# Side-chain requirements of a minibinder against Cohaesibacter bacteriohemerythrin

The target, bacteriohemerythrin from Cohaesibacter or possibly one domain of it, has the sequence: MTLIEWEEGRHLVGVDEMDSVHQEFTLIVNRLGETQDPSIFKSLFIQLLEHTQEHFALEDQLMEETGFRGFEDHREEHERVLKQMNYINEKVQAGNLDFGRAFVEDLPRWFDLHADTMDNALAVHLKAAPEADSFAV

The starting design, a minibinder of 72 residues, has the sequence: MSERFLEGLKLAIRYFSFIGANLKKSPEEKKFLKLIDRFIEALFAVDDDPDNDDLKDDADDLIDEIKDFINQ

Backbone model:
């Protein structure tokens, strides 16, 4: 089942790097929701974890480089999600997919909430930053 | 995993996501996130030792604590 139907008018935050990693996230999540094969699920969950680590590292770097005031709360949410994903991945790789499927079933709602609040606030900040001060080459 | 614990896990993950999205979290919300994290860890412990009734009782108690927090 497709868990996230990507809609550009709804899902884009307007920062290319963020929009690209958000699109890749939805593809991995949808494959996790569609597969019935435990071996494919295990492999995709690792891909999800690795992608999420890279995604959050990109956003954390953007926040730090531009002095975003919401950085600590945003980074704490990233750490919370990764901690949870690492614990759940241990259960998934051990063969208990119930933890993994429960986590993946909530990801569309988490993504919508996180993107609409924390990532949107970051995107607004990045688009409003003075180019001469923050993005001088 | 029992149906009760699976439903509890889904509830816990949902509240993590809802509160986790807040741009600023109150001390009470941070305490609740820690309570939810303890419940998920308790479920992991039950999964590792499924015949241990003490671990099941701990997880059941944490479900009750979560429900009490929600129903304040």

The site is almost entirely helical. The binder's first helix and the loop after it lie across a surface that mixes nonpolar target residues (Phe99, Ala102, Phe103, Trp110, Leu113, Met118) with polar and charged ones (Arg80, Gln84, Glu105, Asp106, Arg109, Thr117). Its second helix meets an adjoining patch formed by the target's Tyr87, Ile88, Lys91, Asn96 and Phe99.

All structures and binding effects described here are computed, and none has been measured. Each candidate is made from, and compared with, the working design, meaning the best sequence up to that point.

## The contacts with target Glu105 and Lys91

Under K10G/F44D, predicted binding to the target is worse. In the working design, binder Lys10 forms a salt bridge with target Glu105, and binder Phe44 rests against target Tyr87, Ile88, Lys91 and Phe99. The candidate cannot be placed reliably on the target. Removing the charge pair, putting glycine in a helix and introducing a carboxylate into a largely nonpolar patch could each contribute.

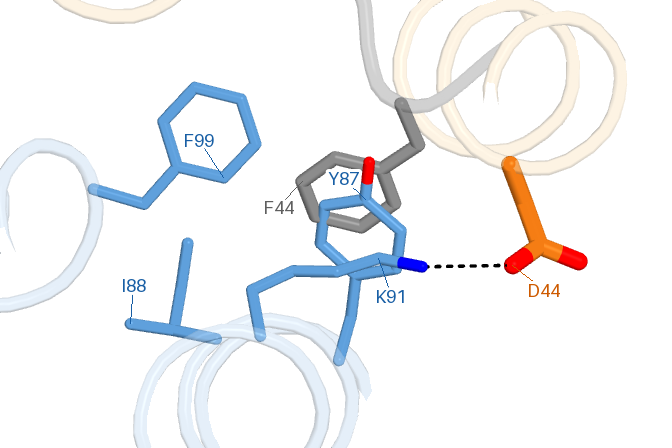
F44D is shown with the old side chain in gray, the new one in orange, and target Tyr87, Ile88, Lys91 and Phe99 in blue. The close-ups each come from a single predicted structure, whose polar contacts are dashed; the description keeps to bonds found in a majority of the models.

Once D47S is made, the modelled interaction with the target is undermined. Binder Asp47, on the second helix, pairs with target Lys91, hydrogen-bonds to Asn96 and lies against Phe99. No dependable pose emerges with serine, which is shorter and lacks the charge needed for the salt bridge.

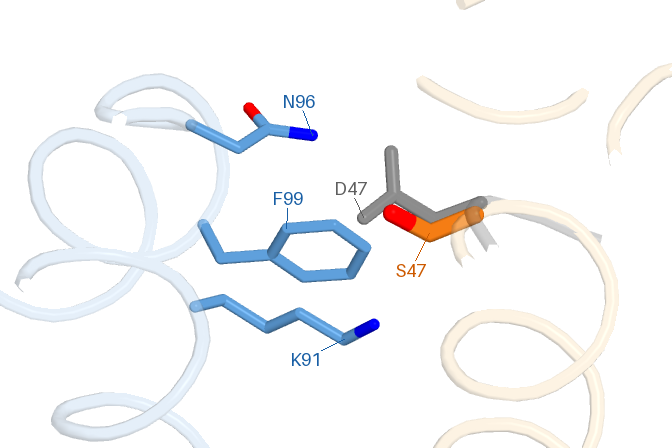
D47S is shown with target Lys91, Asn96 and Phe99, the variant laid onto the earlier design's pose.

Swapping in K10N is expected to leave the design a far weaker binder of the target. Asparagine has neither the reach nor the charge that lets binder Lys10 pair with target Glu105, and the binding mode becomes uncertain. The lost salt bridge is a plausible cause, although it does not explain why this candidate fares worse than K10G/F44D, which also lacks the lysine.

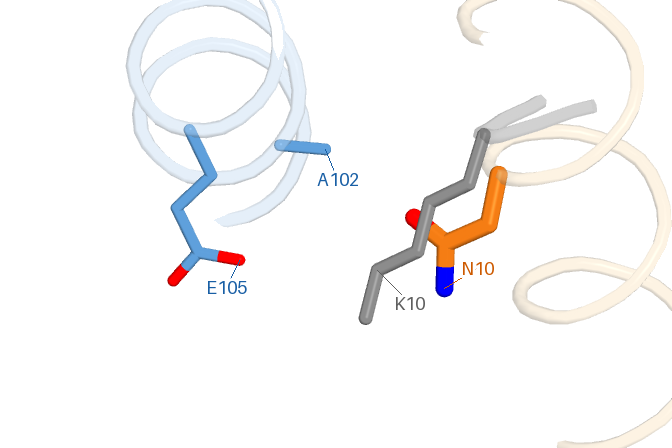
K10N is shown beside target Ala102 and Glu105.

F18E/D47N weakens predicted binding. Binder Phe18 only grazes target Arg109 and Leu113, whereas Asp47 is closely engaged, and asparagine keeps its shape while removing its charge. Given the serine result, suspicion falls on position 47, but the candidate has no trustworthy pose and does not separate the two changes.

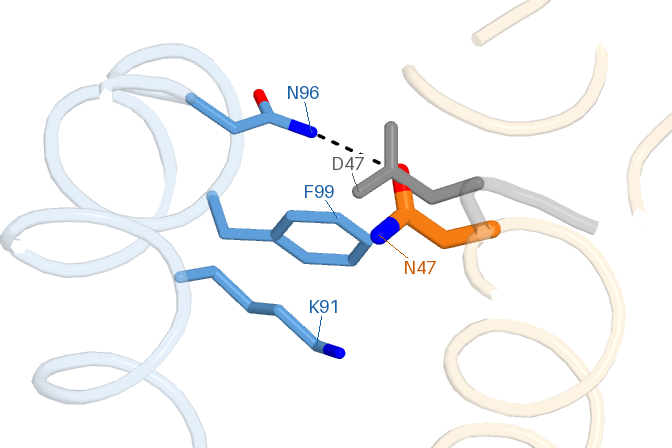
D47N is shown among target Lys91, Asn96 and Phe99.

## The first helix and its adjoining loop

Following K24Y, the complex with the target is predicted to be about equally stable. Lysine and tyrosine at this binder loop position both make only glancing contact with target Asp73, so there appears to be little to gain or lose. The starting sequence remains the working design.

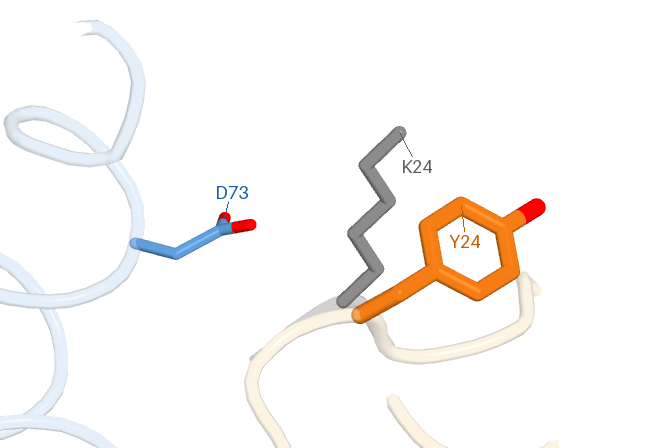
K24Y is shown near target Asp73.

Under L6F, computed binding to the target is worse. Binder Leu6, early in the first helix, just brushes target Asp98 and Ala102. A rigid aromatic ring may be hard to accommodate here, but the candidate's placement is uncertain, and such light contacts do not explain the loss.

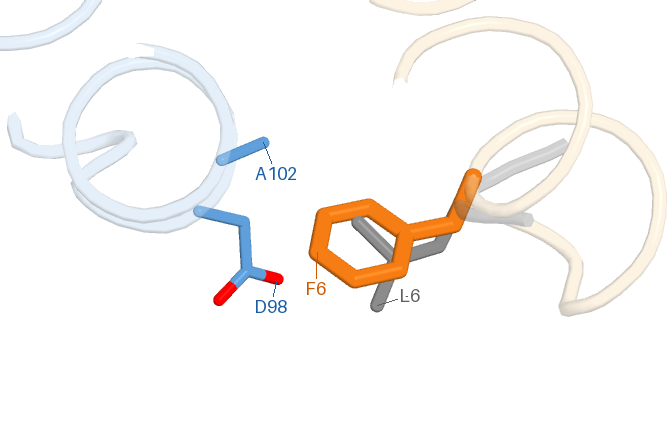
L6F is shown beside target Asp98 and Ala102.

Once R14D is made, the predicted interaction with the target is undermined. Binder Arg14 lies close to the like charge of target Arg109, so an acid might seem the better partner. However, Arg14 also packs against that residue and shares a backbone hydrogen bond with it. Aspartate gives no reliable pose, perhaps because it is too short for this packing and brings negative charge near target Asp106.

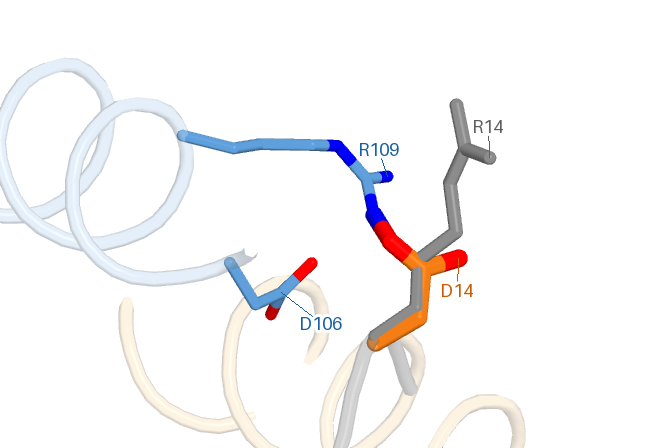
R14D is shown with target Asp106 and Arg109.

Swapping in F18H is expected to leave the design about as good a binder of the target. Histidine, like the phenylalanine it replaces, only skims target Arg109 and Leu113, which suggests that this edge of the interface tolerates a more polar ring. The change is not kept.

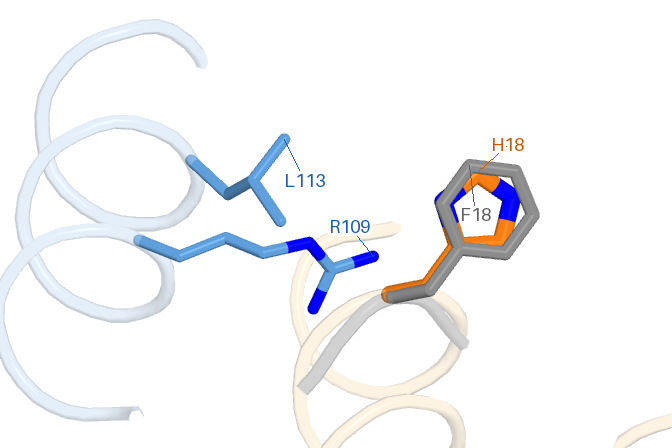
F18H is shown beside target Arg109 and Leu113.

I13L improves predicted binding. Either residue, in the middle of the binder's first helix, sits against target Ala102, Phe103 and Asp106, so the gain involves no new partner. Leucine branches farther from the backbone and generally suits a helix better, which may improve the fit. Leu13 enters the working design.

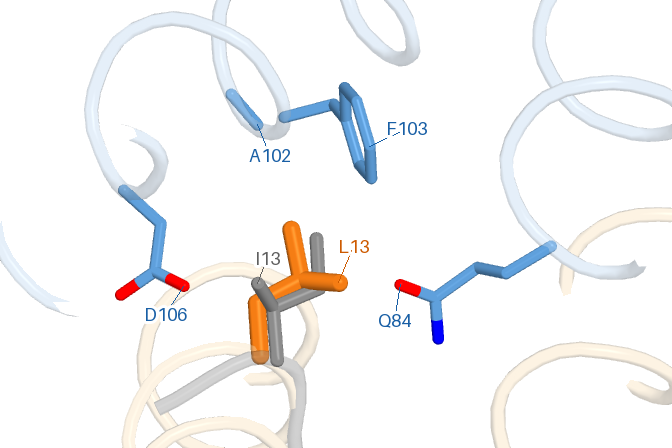
I13L is shown among target Gln84, Ala102, Phe103 and Asp106.

## The target helix from Arg80 to Lys91

Following N22K/F44Y, the modelled complex is more stable. Binder residue 22, in the loop, stays in marginal contact with target Met118. Binder Tyr44 retains the packing against target Tyr87, Ile88, Lys91 and Phe99 and the backbone hydrogen bond to Lys91, while binder Met1 gains a backbone hydrogen bond to target Asp98. A hydroxyl may suit a partly exposed ring, but neither change can be credited alone. Both are carried forward.

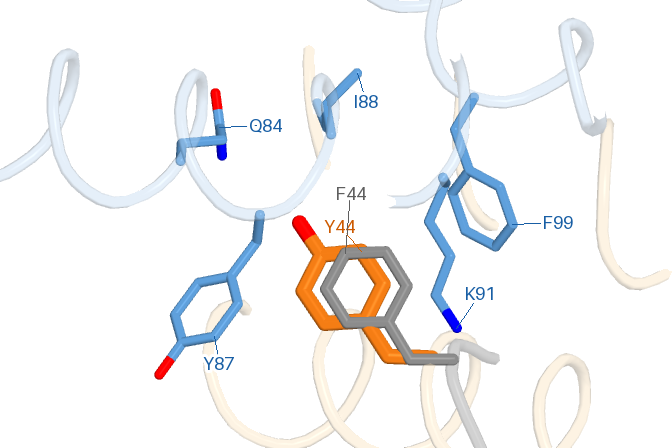
F44Y is shown with target Gln84, Tyr87, Ile88, Lys91 and Phe99.

Under L23E/Y44W, predicted binding to the target is far worse. In the binder's loop, Glu23 still meets target Thr117 but loses the leucine's contact with Met118. Binder Trp44 keeps target Tyr87 and Lys91 while giving up Ile88, Phe99 and the backbone hydrogen bond. Elsewhere, binder Met1 loses its bond to target Asp98, and binder Lys10 replaces Leu9 against target Ala102. A charge beside methionine and an oversized ring may together disturb how the binder sits.

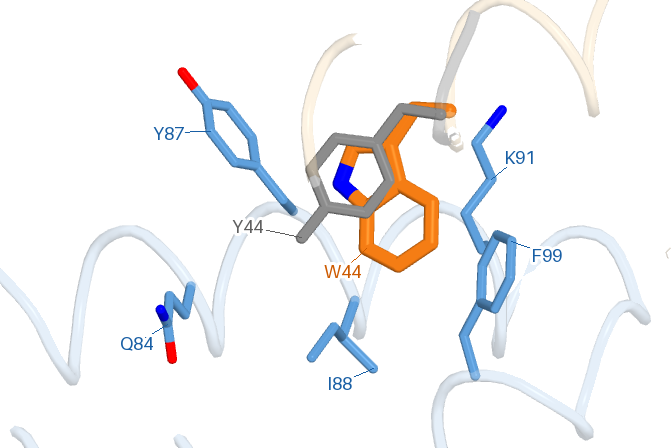
Y44W is shown among target Gln84, Tyr87, Ile88, Lys91 and Phe99.

Once F16Q is made, the computed interaction with the target is strengthened. Binder Phe16, on the first helix, merely leans on target Arg80 and Gln84, whereas glutamine hydrogen-bonds to both and still packs against Arg80. Matching these polar partners apparently outweighs the contacts lost between binder Leu23 and target Thr117 and between binder Tyr44 and target Ile88. Gln16 joins the working design.

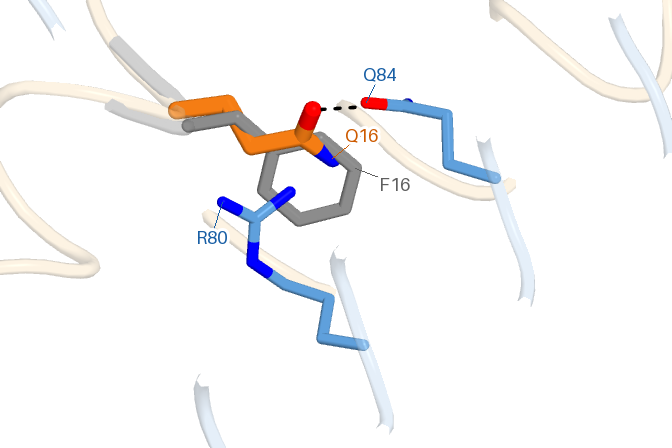
F16Q is shown beside target Arg80 and Gln84.

Swapping in D47L is predicted to leave the design a weaker binder. Leucine still touches target Asn96 and Phe99 but forfeits the hydrogen bond to Asn96 and the salt bridge with Lys91. Binder Met1 also leaves target Asp98, and new contacts, including a hydrogen bond from binder Asp37 to target Gln84, do not compensate. Together with the serine and asparagine candidates, this points to a need for the carboxylate.

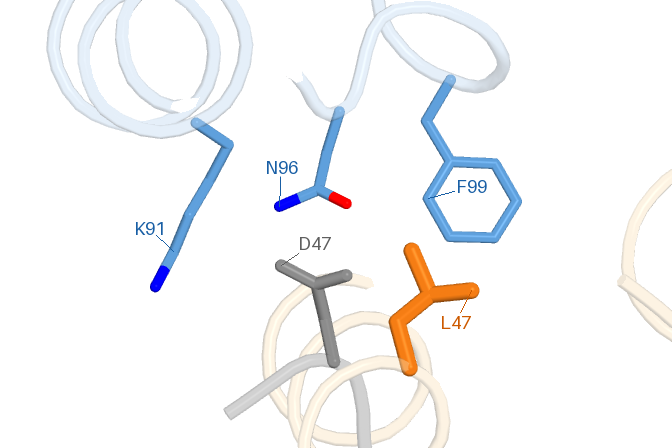
D47L is shown with target Lys91, Asn96 and Phe99.

## The end of the first helix, near target Thr117 and Met118

A21S has essentially no effect on predicted binding. Serine reproduces both the packing of binder Ala21 against target Leu113 and its backbone hydrogen bond to target Thr117. The added hydroxyl finds no new partner, and the working design keeps alanine.

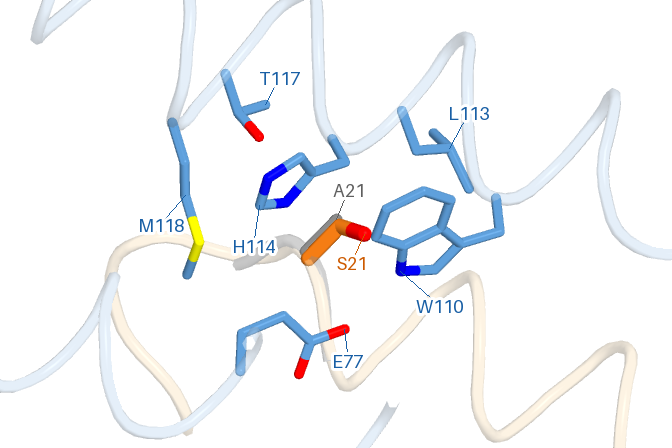
A21S is shown among target Glu77, Trp110, Leu113, His114, Thr117 and Met118.

Following K10L/L23F, the modelled complex is far less stable. Binder Leu10 trades the salt bridge with target Glu105 for contact with Ala102, and binder Phe23 loses the leucine's hold on target Met118 without finding a lasting substitute. The binder shifts, its Arg14 pairing with target Asp106 as its Met1 leaves target Asp98. The result agrees with the earlier replacements of Lys10, although the loop change may share responsibility.

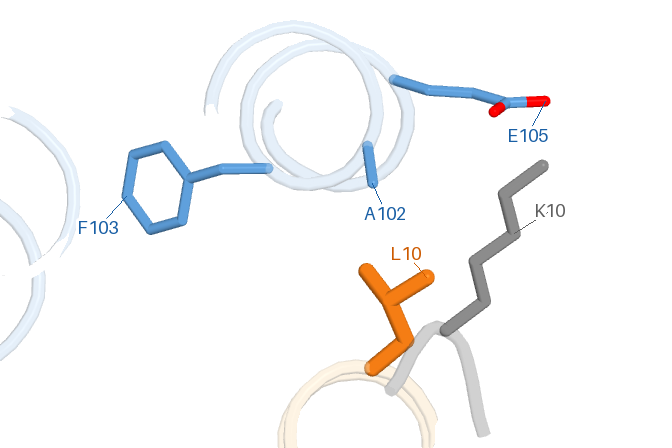
K10L is shown beside target Ala102, Phe103 and Glu105.

Under G20K, predicted binding to the target is worse. Binder Gly20 scarcely reaches target Glu77 and Met118. Lysine extends against target Glu77 and Arg80, bringing its positive charge close to the arginine's. Binder Ala21 loses its bond to target Thr117, and binder Leu23 parts from target Met118, suggesting that bulk and repulsion displace the end of the helix.

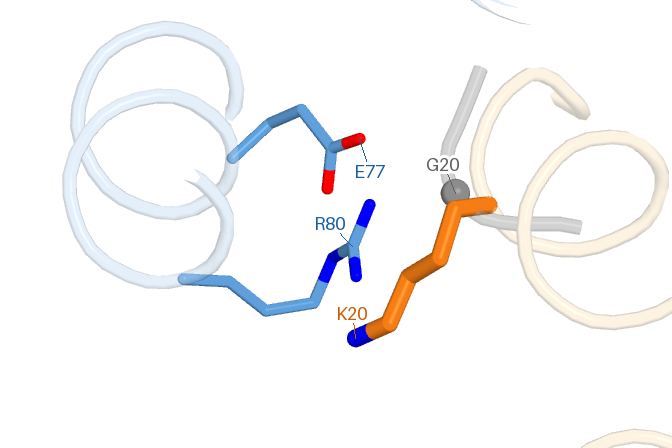
G20K is shown with target Glu77 and Arg80.

## The Tyr87 patch of the target and the interface rim

Once K34R/Y44W is introduced, the computed interaction with the target is undermined. Binder residue 34, on the second helix, has no persistent target contact as lysine or arginine. Binder Trp44 keeps the packing against target Tyr87, Lys91 and Phe99 but again loses the backbone hydrogen bond to Lys91. The larger ring is the likelier cause, though neither tryptophan candidate isolates it.

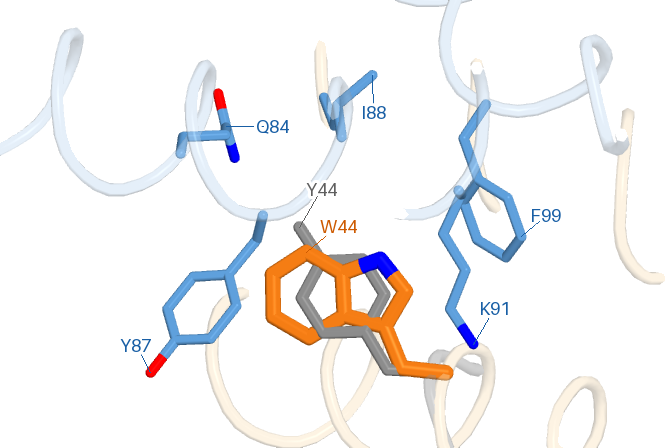
Y44W is shown with target Gln84, Tyr87, Ile88, Lys91 and Phe99.

Swapping in F18E/K67I is expected to give a roughly equally good binder. Binder Phe18, which in the working design now rests on target Leu113, gives way to a glutamate that pairs with target Arg109. Binder residue 67, on the third helix, makes no sustained target contact in either form. The salt bridge may offset the lost packing, which would further implicate D47N in the earlier F18E/D47N result. Neither change is kept.

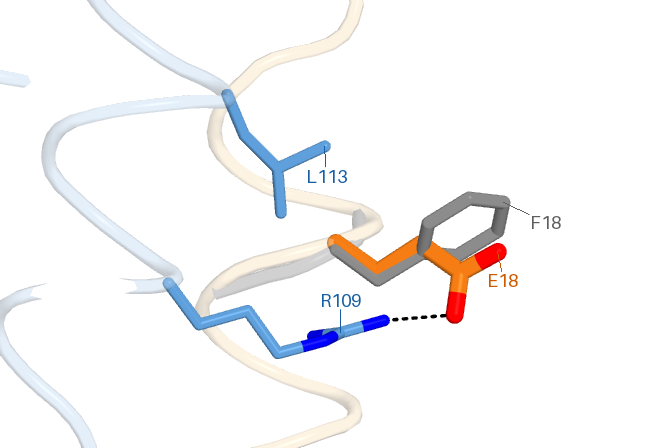
F18E is shown beside target Arg109 and Leu113.

Y44E weakens predicted binding. Glutamate retains contact with target Tyr87 alone, losing Lys91 and Phe99. The binder's first helix also rearranges its contacts, with Leu6 and Lys10 taking over from Met1 and Leu9 at target Asp98 and Ala102. A flexible, charged side chain seems unable to cover the patch as the ring does, so Tyr44 stays.

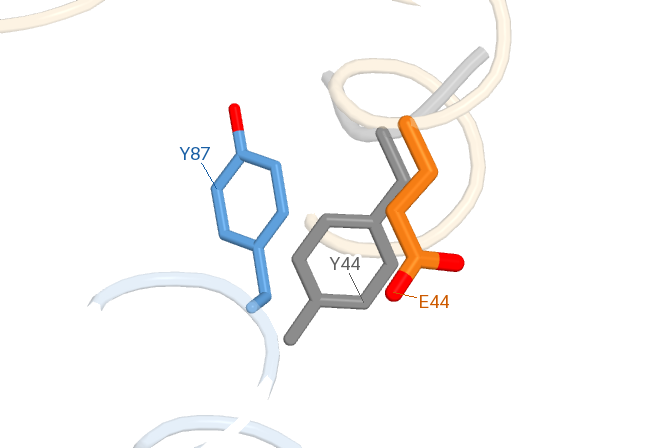
Y44E is shown with target Tyr87, the old binder laid onto the new pose.

## The interface as a whole

The best design carries I13L/F16Q/N22K/F44Y. It is predicted to bind far better than the start, and its interface is modelled with confidence.

Its sequence is: MSERFLEGLKLALRYQSFIGAKLKKSPEEKKFLKLIDRFIEALYAVDDDPDNDDLKDDADDLIDEIKDFINQ

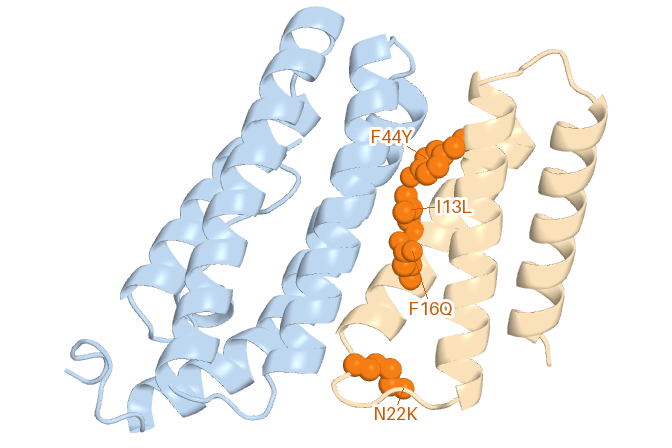
The whole final complex is shown with the target in pale blue, the binder in pale orange, and the side chains that differ from the start as orange spheres.

On the binder's first helix, the predictions favor lysine at position 10 opposite target Glu105, leucine at 13 against target Ala102 and Asp106, and a hydrogen-bonding glutamine at 16 facing target Arg80 and Gln84. Arginine is preferred to aspartate at 14, despite the charge of target Arg109. On the second helix they favor a single aromatic ring at 44, tyrosine in the best design, over target Tyr87, Lys91 and Phe99, and aspartate at 47 to engage target Lys91 and Asn96. Glycine at 20 and leucine at 23 appear to suit the region around target Met118, although the evidence for 23 comes only from paired changes. Binder positions 18, 21 and 24 tolerate the alternatives tried.

The predictions argue against removing the binder's charge at 10 or 47, placing an acid or probably a tryptophan at 44, and introducing phenylalanine at 6 or lysine at 20. Overall, they favor nonpolar side chains of moderate size on the target's nonpolar patches, with salt bridges and hydrogen bonds to the polar residues around them.